Tuning a nanobody against a DUF11 domain

A strand glutamate, ringed by hydroxyl groups from the starting nanobody, is the most distinctive residue of this site on the DUF11 domain-containing protein from Roseobacteraceae. The structures and effects on binding described here all come from a prediction model, and none is measured.

Target: MYKYSRIPVCLLAAAFFLPIQPAQAETTVSIDVVREVDSAEGDSELQPVETAVPGEPLIYRIRLENTDPVPATSVGLSLPLDDSLAIDPQSVSAETDIGVTFSVDGGESFEAFETLSVEDGGTTRQAQATDLTHMRIEIAEVGAESTIAVSYDAVVR

Starting nanobody: EVQLLESGGGLVQPGGSLRLSCAASGRTVNIGYMGWFRQAPGKGREFVATIRLSGGSTYYGDSVKGRFTISRDNSKNTAYLQMNSLRAEDTAVYYCAADGGFGGSWATESDYQYWGQGTQVTVSS

Predicted structure:
């Protein structure tokens, strides 16, 4: 039995925006969430996560698929970040070169994590992972009939 | 696409050491796992070691745990397998492998998408 403090993994589907480009290829996005398991019985798996407890490390895996016979160019993913998660901003990785930016203001502006600031009690401080409200991932091209893997790590707060 | 190139195999006496390298070329490989499997004559491929490229977690097969160490170069698409206290049963062709980021297991050969050609390690007195 799972505890009531669970985080459903499918809640990240909202507010997804792709740039409009002349190359008109359609892309689809799916996300699964896994944990690394190294059990005493020799299990060696990335186990799907349905619920998680505070402090638990999770791996988010994004499948970005272009099913069209032409490349998709200037592809952008804009992902709201659940405030119950602390993403590791330096863990964002992909099969290809990507640009990664974050927002602390509800998606109104995006910058590299290292340059983000937050107003806190009348002073400015460097943003922390828990201040992030959105992540944007930019990919120059997803080839015709191709899939790109993107992943990032998070912990439940 | 991604091409993996192993090096460092050879002949060594029992108790000796070897260091294998696996360099990825083509695209940058920085997602999923990179590691080694080995195949002794007449046997199937056996999981040896792997490292998670974005998180750095490492895993080892039971037969090599404590003797082998996997690592990666932070600035390059290269993984290393340091093999110490080698035994005759470590004799095999060692294959570097990398997954594409969607594997269901870090120790199952069918979840690895990219494979090197293999390098022979022979431990013989």
């Amino acid at each position: 039995m799972y505890k009531y403090s669970r985080i459903p993994v499918c809640l990240l589907a909202a507010a997804f925006f792709l740039p409009i480009q002349p190359a008109q290829a359609e892309t689809t996005v799916s996300i699964d969430v896994v944990r690394e398991v190294d059990s005493a019985e020799g299990d060696s798996e990335l186990q799907p996560v349905e619920t998680a407890v505070p402090g638990e490390p999770l791996i988010y895996r994004i499948r970005l698929e272009n099913t069209d016979p032409v490349p998709a160019t200037s592809v952008g993913l804009s992902l709201p970040l659940d405030d119950s998660l602390a993403i590791d901003p330096q863990s964002v990785s992909a099969e290809t070169d990507i640009g990664v930016t974050f927002s602390v203001d509800g998606g109104e502006s995006f910058e590299a994590f290292e340059t983000l600031s937050v107003e806190d009690g009348g002073t400015t401080r460097q943003a922390q992972a828990t201040d992030l409200t959105h992540m944007r991932i930019e990919i120059a091209e997803v080839g015709a009939e191709s899939t790109i893997a993107v992943s990032y790590d998070a912990v439940v707060r | 696409e991604v091409q993996l190139l192993e090096s460092g195999g050879g002949l060594v006496q029992p108790g000796g050491s070897l260091r294998l390298s696996c360099a990825a070329s083509g695209r940058t490989v920085n997602i999923g796992y990179m590691g080694w499997f080995r195949q002794a004559p007449g046997k199937g491929r056996e999981f040896v070691a792997t490292i998670r490229l974005s998180g750095g977690s490492t895993y080892y097969g039971d037969s090599v745990k404590g003797r082998f160490t996997i690592s990666r170069d932070n600035s390059k698409n290269t993984a290393y397998l340091q093999m110490n206290s080698l035994r005759a049963e470590d004799t095999a062709v060692y294959y570097c492998a990398a997954d594409g980021g969607f594997g269901g297991s870090w120790a199952t050969e069918s979840d690895y998408q990219y494979w090197g050609q293999g390098t022979q390690v022979t431990v013989s007195s």

Numbering runs sequentially along each chain and follows no antibody scheme. The glutamate is target E36, which hydrogen-bonds with binder Y33, S57 and Y59. Binder R52 forms a salt bridge with target D153, binder I31 lies against target S93 to E95 and A149 to S151, and CDR3 reaches across target R61 to L46 and S44. Each step mutates the template, meaning the best design so far.

1. With G103L and Y114R, both in CDR3, the nanobody is far less likely to bind, by the model. In the template, the G103 backbone hydrogen-bonds to target R61, while Y114 only grazes target E95. The variant cannot be placed reliably, so there are no new contacts to read. The loop may need glycine's flexibility at 103, but either mutation could be responsible. The starting design remains the template.

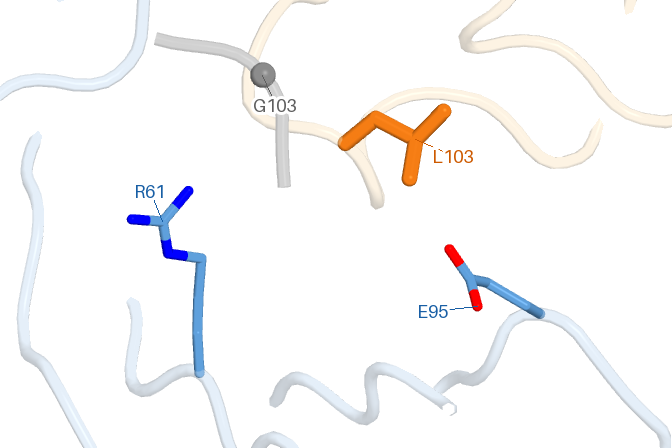
G103L is shown with target R61 and E95, with the old side chain in gray, the new one in orange and target residues in blue. Dashes in these pictures mark polar contacts in a single prediction; some don't hold up in repeat predictions, and the text doesn't count them.

2. Y59R in CDR2 and A107G in CDR3 are predicted to be very harmful together. Y59 hydrogen-bonds to target E36 and rests against E36 and D38, and arginine trades all that for a salt bridge with D38. Binder position 107 has little contact either way. The inference is that a complementary charge does not replace a well-seated ring and hydroxyl on this acidic patch.

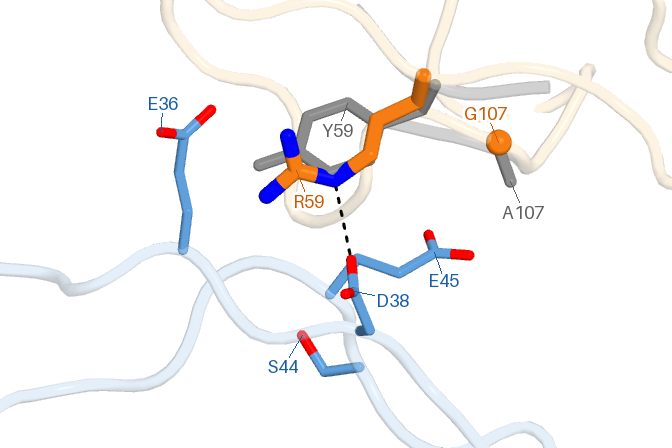
Y59R and A107G appear with target E36, D38, S44 and E45.

3. F102L and S105H change CDR3, and predicted affinity increases. F102 lies across target I62, R63, I148 and A149, whereas the smaller leucine settles on T147 and A149. Binder S105 hydrogen-bonds to the backbone of target S44, while histidine both bonds to and leans on target E45. Binder W106 also gains packing against target E36 and V37 and a backbone-to-backbone bond with S44. The loop seems to seat better as a whole, though neither mutation can be credited alone. Both join the template.

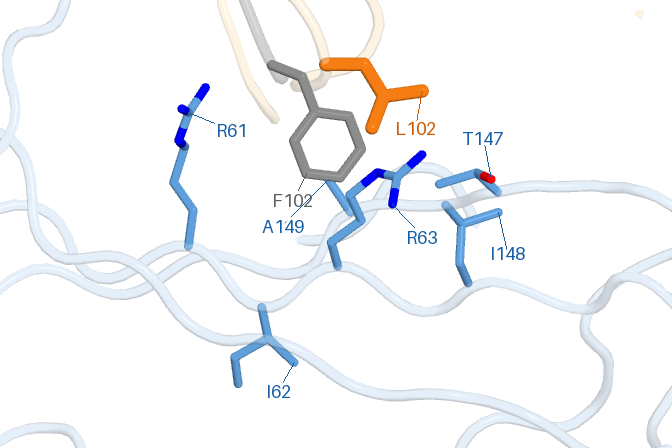
F102L is shown among target R61 to R63 and T147 to A149.

4. Adding G100N and G104W in CDR3 is computed to be favorable. Position 100 only skims target E95 and A149, before and after. Tryptophan keeps the backbone-to-backbone bond from 104 to target L46 and spreads over target V34, L46, P48 and R61. Covering this largely nonpolar patch plausibly explains the gain, although G104W is not tested alone. Elsewhere, binder N30 gains packing on target S93, and binder Y33 loses its packing on L46. Both mutations are carried forward.

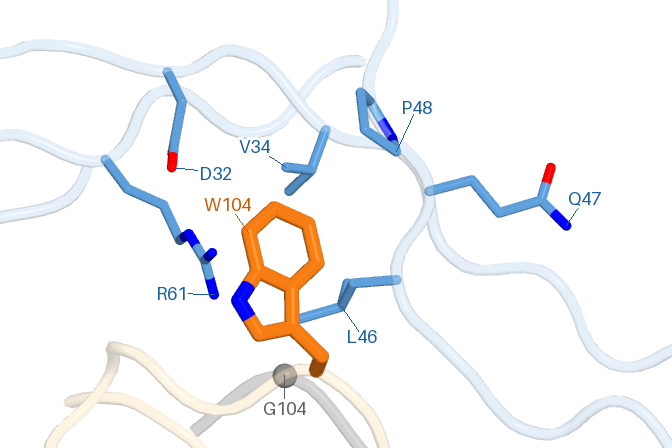
G104W is drawn with target V34, L46, P48 and R61.

5. N30D in CDR1 with A107Y in CDR3 makes binding less likely, by the model. Aspartate preserves the contacts of N30 with target S93 and A94, and the tyrosine merely brushes target D38. Its binder neighbor W106, however, loses its packing against target E36, V37 and D38, which suggests that bulk at 107 unseats that ring. The template stays as it is.

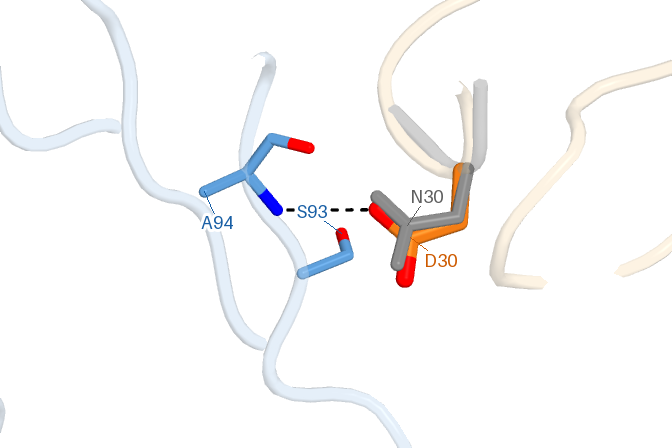
N30D sits beside target S93 and A94.

6. With R27H in CDR1 and W104N in CDR3, predicted affinity decreases sharply. Asparagine retains the backbone bond to target L46 and adds a hydrogen bond to target R61, but gives up the tryptophan's broad packing. H27 loses the arginine's bond to the backbone of target E95, and binder N30 shifts from target S93 and A94 to E95. The new polar contact apparently cannot offset the losses in both loops.

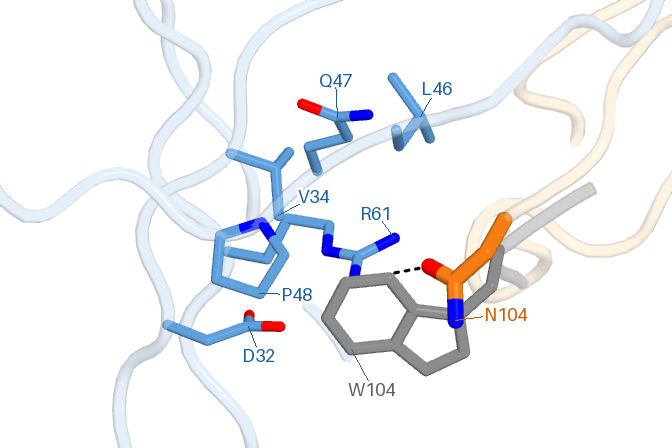
W104N is shown against target V34, L46, P48 and R61.

7. The CDR3 pair G101S and L102E is computed to be strongly unfavorable. In the template, G101 lies near target R61 and A149, and L102 rests on A149. No dependable arrangement emerges for the variant. Putting a carboxylate on a nonpolar spot in an already acidic site may be costly, as may losing the glycine, but there are no contacts to confirm either idea.

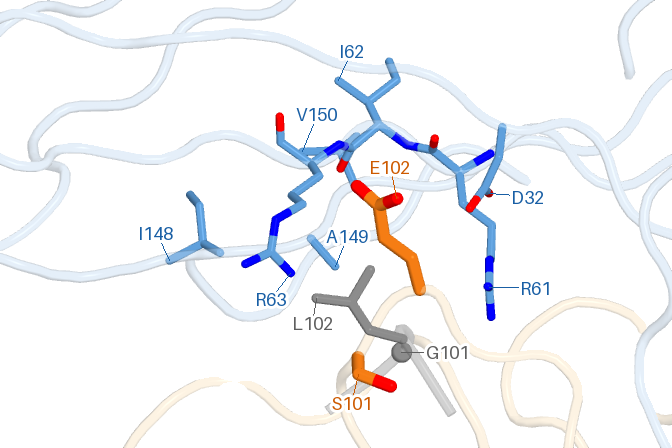
L102E and G101S are laid onto the template's pose, near target R61, R63 and A149.

8. I31Q in CDR1 and L102V in CDR3 are predicted to be harmful. Glutamine still lies against target S93 and A94 and hydrogen-bonds to S151, but lacks isoleucine's packing on target E95, A149 and V150. The shorter valine stops packing on A149, and its backbone bonds to target R61. Binder S54 and G101 gain hydrogen bonds too, so the result suggests that extra polar contacts are a poor exchange for close packing here.

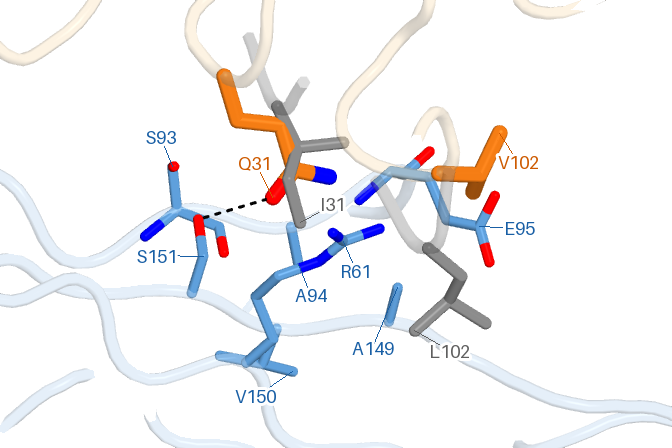
I31Q and L102V appear with target R61, S93 to E95 and A149 to S151.

9. Combining T28L in CDR1 with G101N in CDR3 leaves the design much less likely to bind, by the model. Position 28 stays peripheral, while N101 hydrogen-bonds to target R61 and S151. Binder R27 swaps its bond to the backbone of target E95 for a salt bridge with D97, and binder N30 loses packing on target S93 and its bond to A94. The disturbance to CDR1 may outweigh the new bonds.

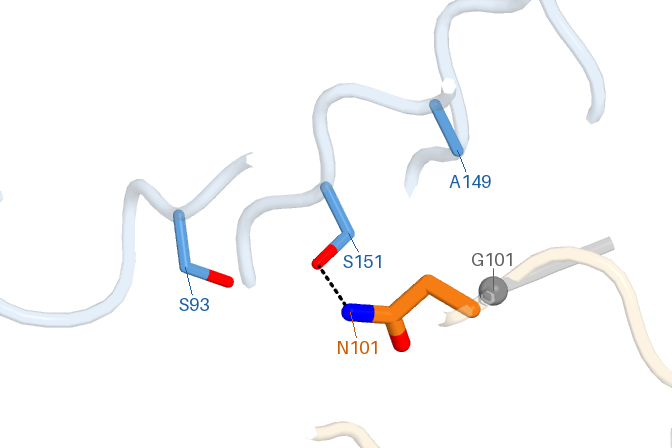
G101N is drawn with target S93, A149 and S151.

10. S54M in CDR2 plus G101D in CDR3 brings a large decrease in predicted affinity. Both original residues make only light contact, S54 with target S91, S93, S151 and D153, and G101 with target R61 and A149. The model finds no trustworthy placement for the variant, so contacts cannot explain the result. These positions may simply have little spare room.

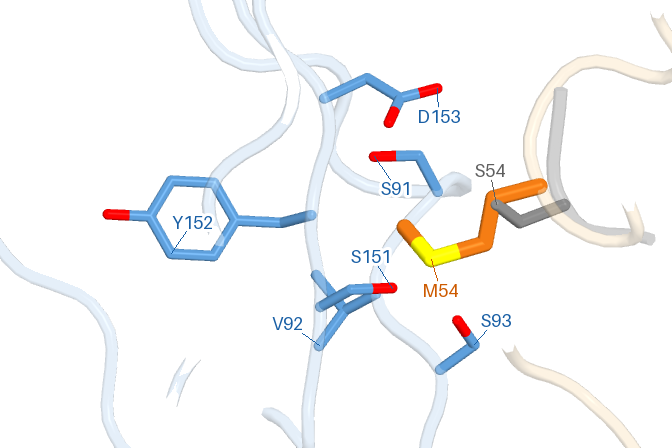
S54M is overlaid on the template's pose, beside target S91, S93, S151 and D153.

11. N30L in CDR1 and R52Y in CDR2 are computed to be highly unfavorable. In the template, N30 hydrogen-bonds with target S93 and A94, and R52 lies on target I59 while pairing with D153. The variant's position is too uncertain to inspect. Still, leucine has no polar side chain and tyrosine cannot form the salt bridge, so either loss could matter.

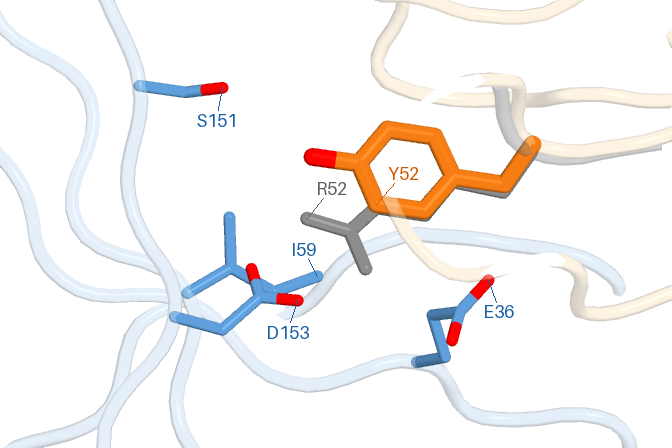
R52Y is laid onto the template's pose, with target E36, I59, S151 and D153.

12. Y59L in CDR2, together with the reversion L102F in CDR3, is predicted to be very harmful. Leucine at 59 has no hydroxyl for target E36 and moves to target D43 and S44. F102 contacts target R63, T147 and A149, while binder W106 loses its packing on target V37 and D38. As in step 2, removing Y59 accompanies a large loss, though the reversion may contribute.

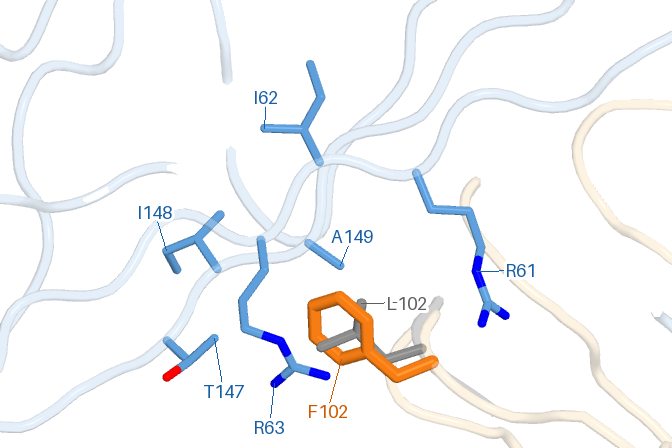
L102F is shown with target R63, T147 and A149.

13. With L102Y and W106K in CDR3, binding is far less likely, by the model. The tyrosine extends packing from target A149 to R63 and T147, and bonds to the backbone of I148 and A149. Lysine forms a salt bridge with target E36 and lies along S44 to L46, but abandons the tryptophan's packing on E36, V37 and D38. Binder R27 and H105 also lose contacts. Again, a positive charge seems a poor substitute for a ring on this acidic stretch.

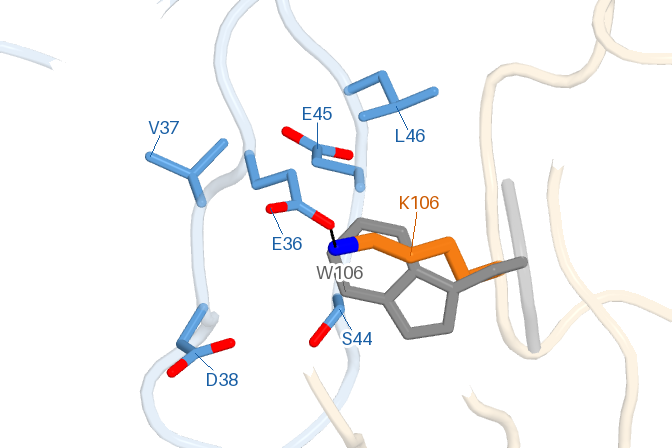
W106K appears with target E36 to D38 and S44 to L46.

14. For G103Y and W104L in CDR3, predicted affinity decreases steeply. Tyrosine loses the glycine's backbone bond to target R61 and hardly engages that residue. Leucine keeps the backbone bond to target L46 but none of the tryptophan's packing on V34, L46, P48 and R61. Being hydrophobic is apparently not enough to cover that patch, though the change at 103 could also account for the drop.

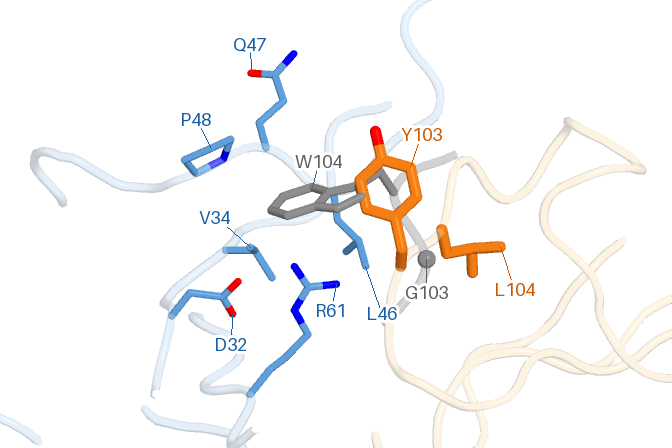
W104L and G103Y are drawn with target V34, L46, P48 and R61.

15. T28L in CDR1, now paired with G101D in CDR3, is computed to be very unfavorable. L28 has no lasting contact with the target, and D101 only grazes target A149. As in step 9, binder R27 loses its bond to target E95, and binder N30 loosens its hold on S93 and A94. Both steps combine T28L with a replacement of G101, so the causes cannot be separated.

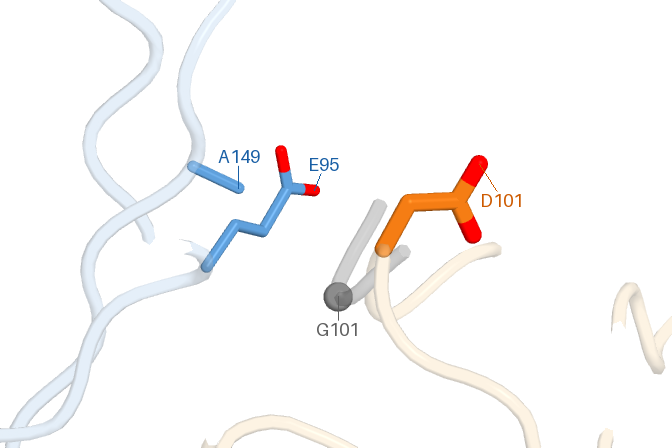
G101D is shown near target E95 and A149.

16. The CDR1 mutations N30L and I31A are predicted to be harmful. Leucine forfeits the hydrogen bonds to target S93 and A94. Alanine gains a backbone bond to target S151, but of the broad surface that isoleucine covers, it packs against only A94. Binder R27 loses its bond to target E95, and a new salt bridge from binder R52 to target E36 seems insufficient to compensate.

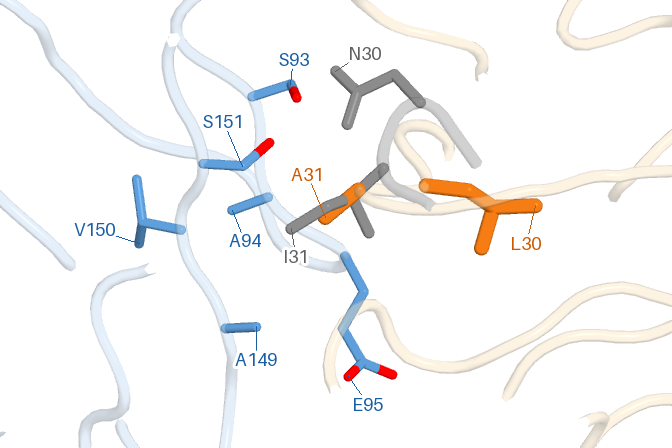
I31A and N30L appear with target S93 to E95 and A149 to S151.

17. N100F and L102I in CDR3 make the nanobody much less likely to bind, by the model. In the template, N100 sits just at the edge of target E95 and A149, with L102 against A149. The variant has no reliable bound structure, leaving the cause open. A bulky ring at 100 or branching close to the backbone at 102 might distort the loop.

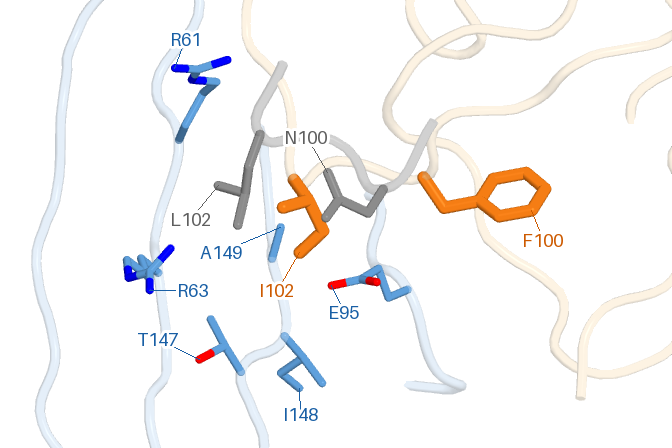
L102I and N100F are overlaid on the template's pose, with target R61, E95, T147 and A149.

18. I31L in CDR1 with L102Y in CDR3 greatly decreases predicted affinity. Although leucine matches isoleucine in size, it loses the packing at 31 and only brushes target E95, and binder N30 loses its bond to target A94. Y102 makes the same added contacts around target A149 as in step 13, again in a poorer design. Side-chain shape probably matters at 31, though tyrosine may carry its own cost.

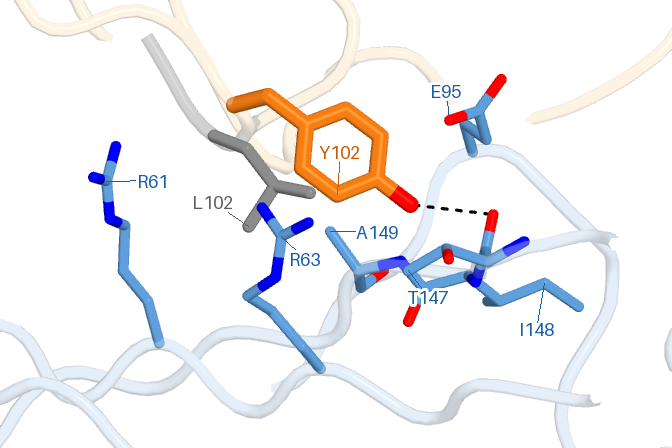
L102Y is drawn with target R63, T147, I148 and A149.

The best design overall is the template from step 4, carrying G100N, F102L, G104W and S105H. Its interface is modelled with confidence, and it is more likely to bind than the starting nanobody, by the model.

Final nanobody: EVQLLESGGGLVQPGGSLRLSCAASGRTVNIGYMGWFRQAPGKGREFVATIRLSGGSTYYGDSVKGRFTISRDNSKNTAYLQMNSLRAEDTAVYYCAADNGLGWHWATESDYQYWGQGTQVTVSS

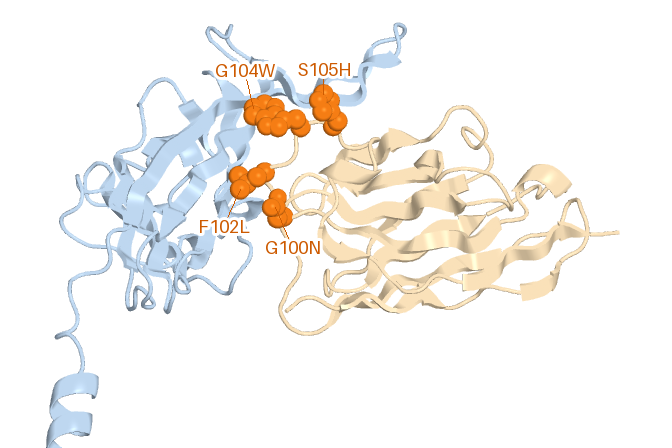
The whole final complex is shown with the target in pale blue, the binder in pale orange and the side chains that differ from the start as orange spheres.

Because every step changes two residues, the preferences at single positions are inferences. In binder CDR3, the predictions favor a large aromatic at 104 to cover target V34, L46, P48 and R61, and another at 106 to lie on target E36 to D38, with tryptophan filling both roles. They also favor leucine at 102 against target A149, together with histidine at 105 against target E45, and glycine at 101 and 103.

In CDR1, they favor isoleucine at 31, bridging the target's S93 to E95 loop and A149 to S151 strand, with binder R27 and N30 hydrogen-bonding to that loop's backbone. The favored design also keeps the hydroxyls of binder Y33, S57 and Y59 around target E36, and binder R52 opposite target D153.

The predictions argue against trading the rings at binder 59 and 106 for positive charges, placing acids at 101 or 102, shrinking 104, or adding bulk at lightly touching positions such as 28, 54 and 107. On this target, they repeatedly prefer broad, well-fitted packing to new hydrogen bonds or salt bridges gained at its expense.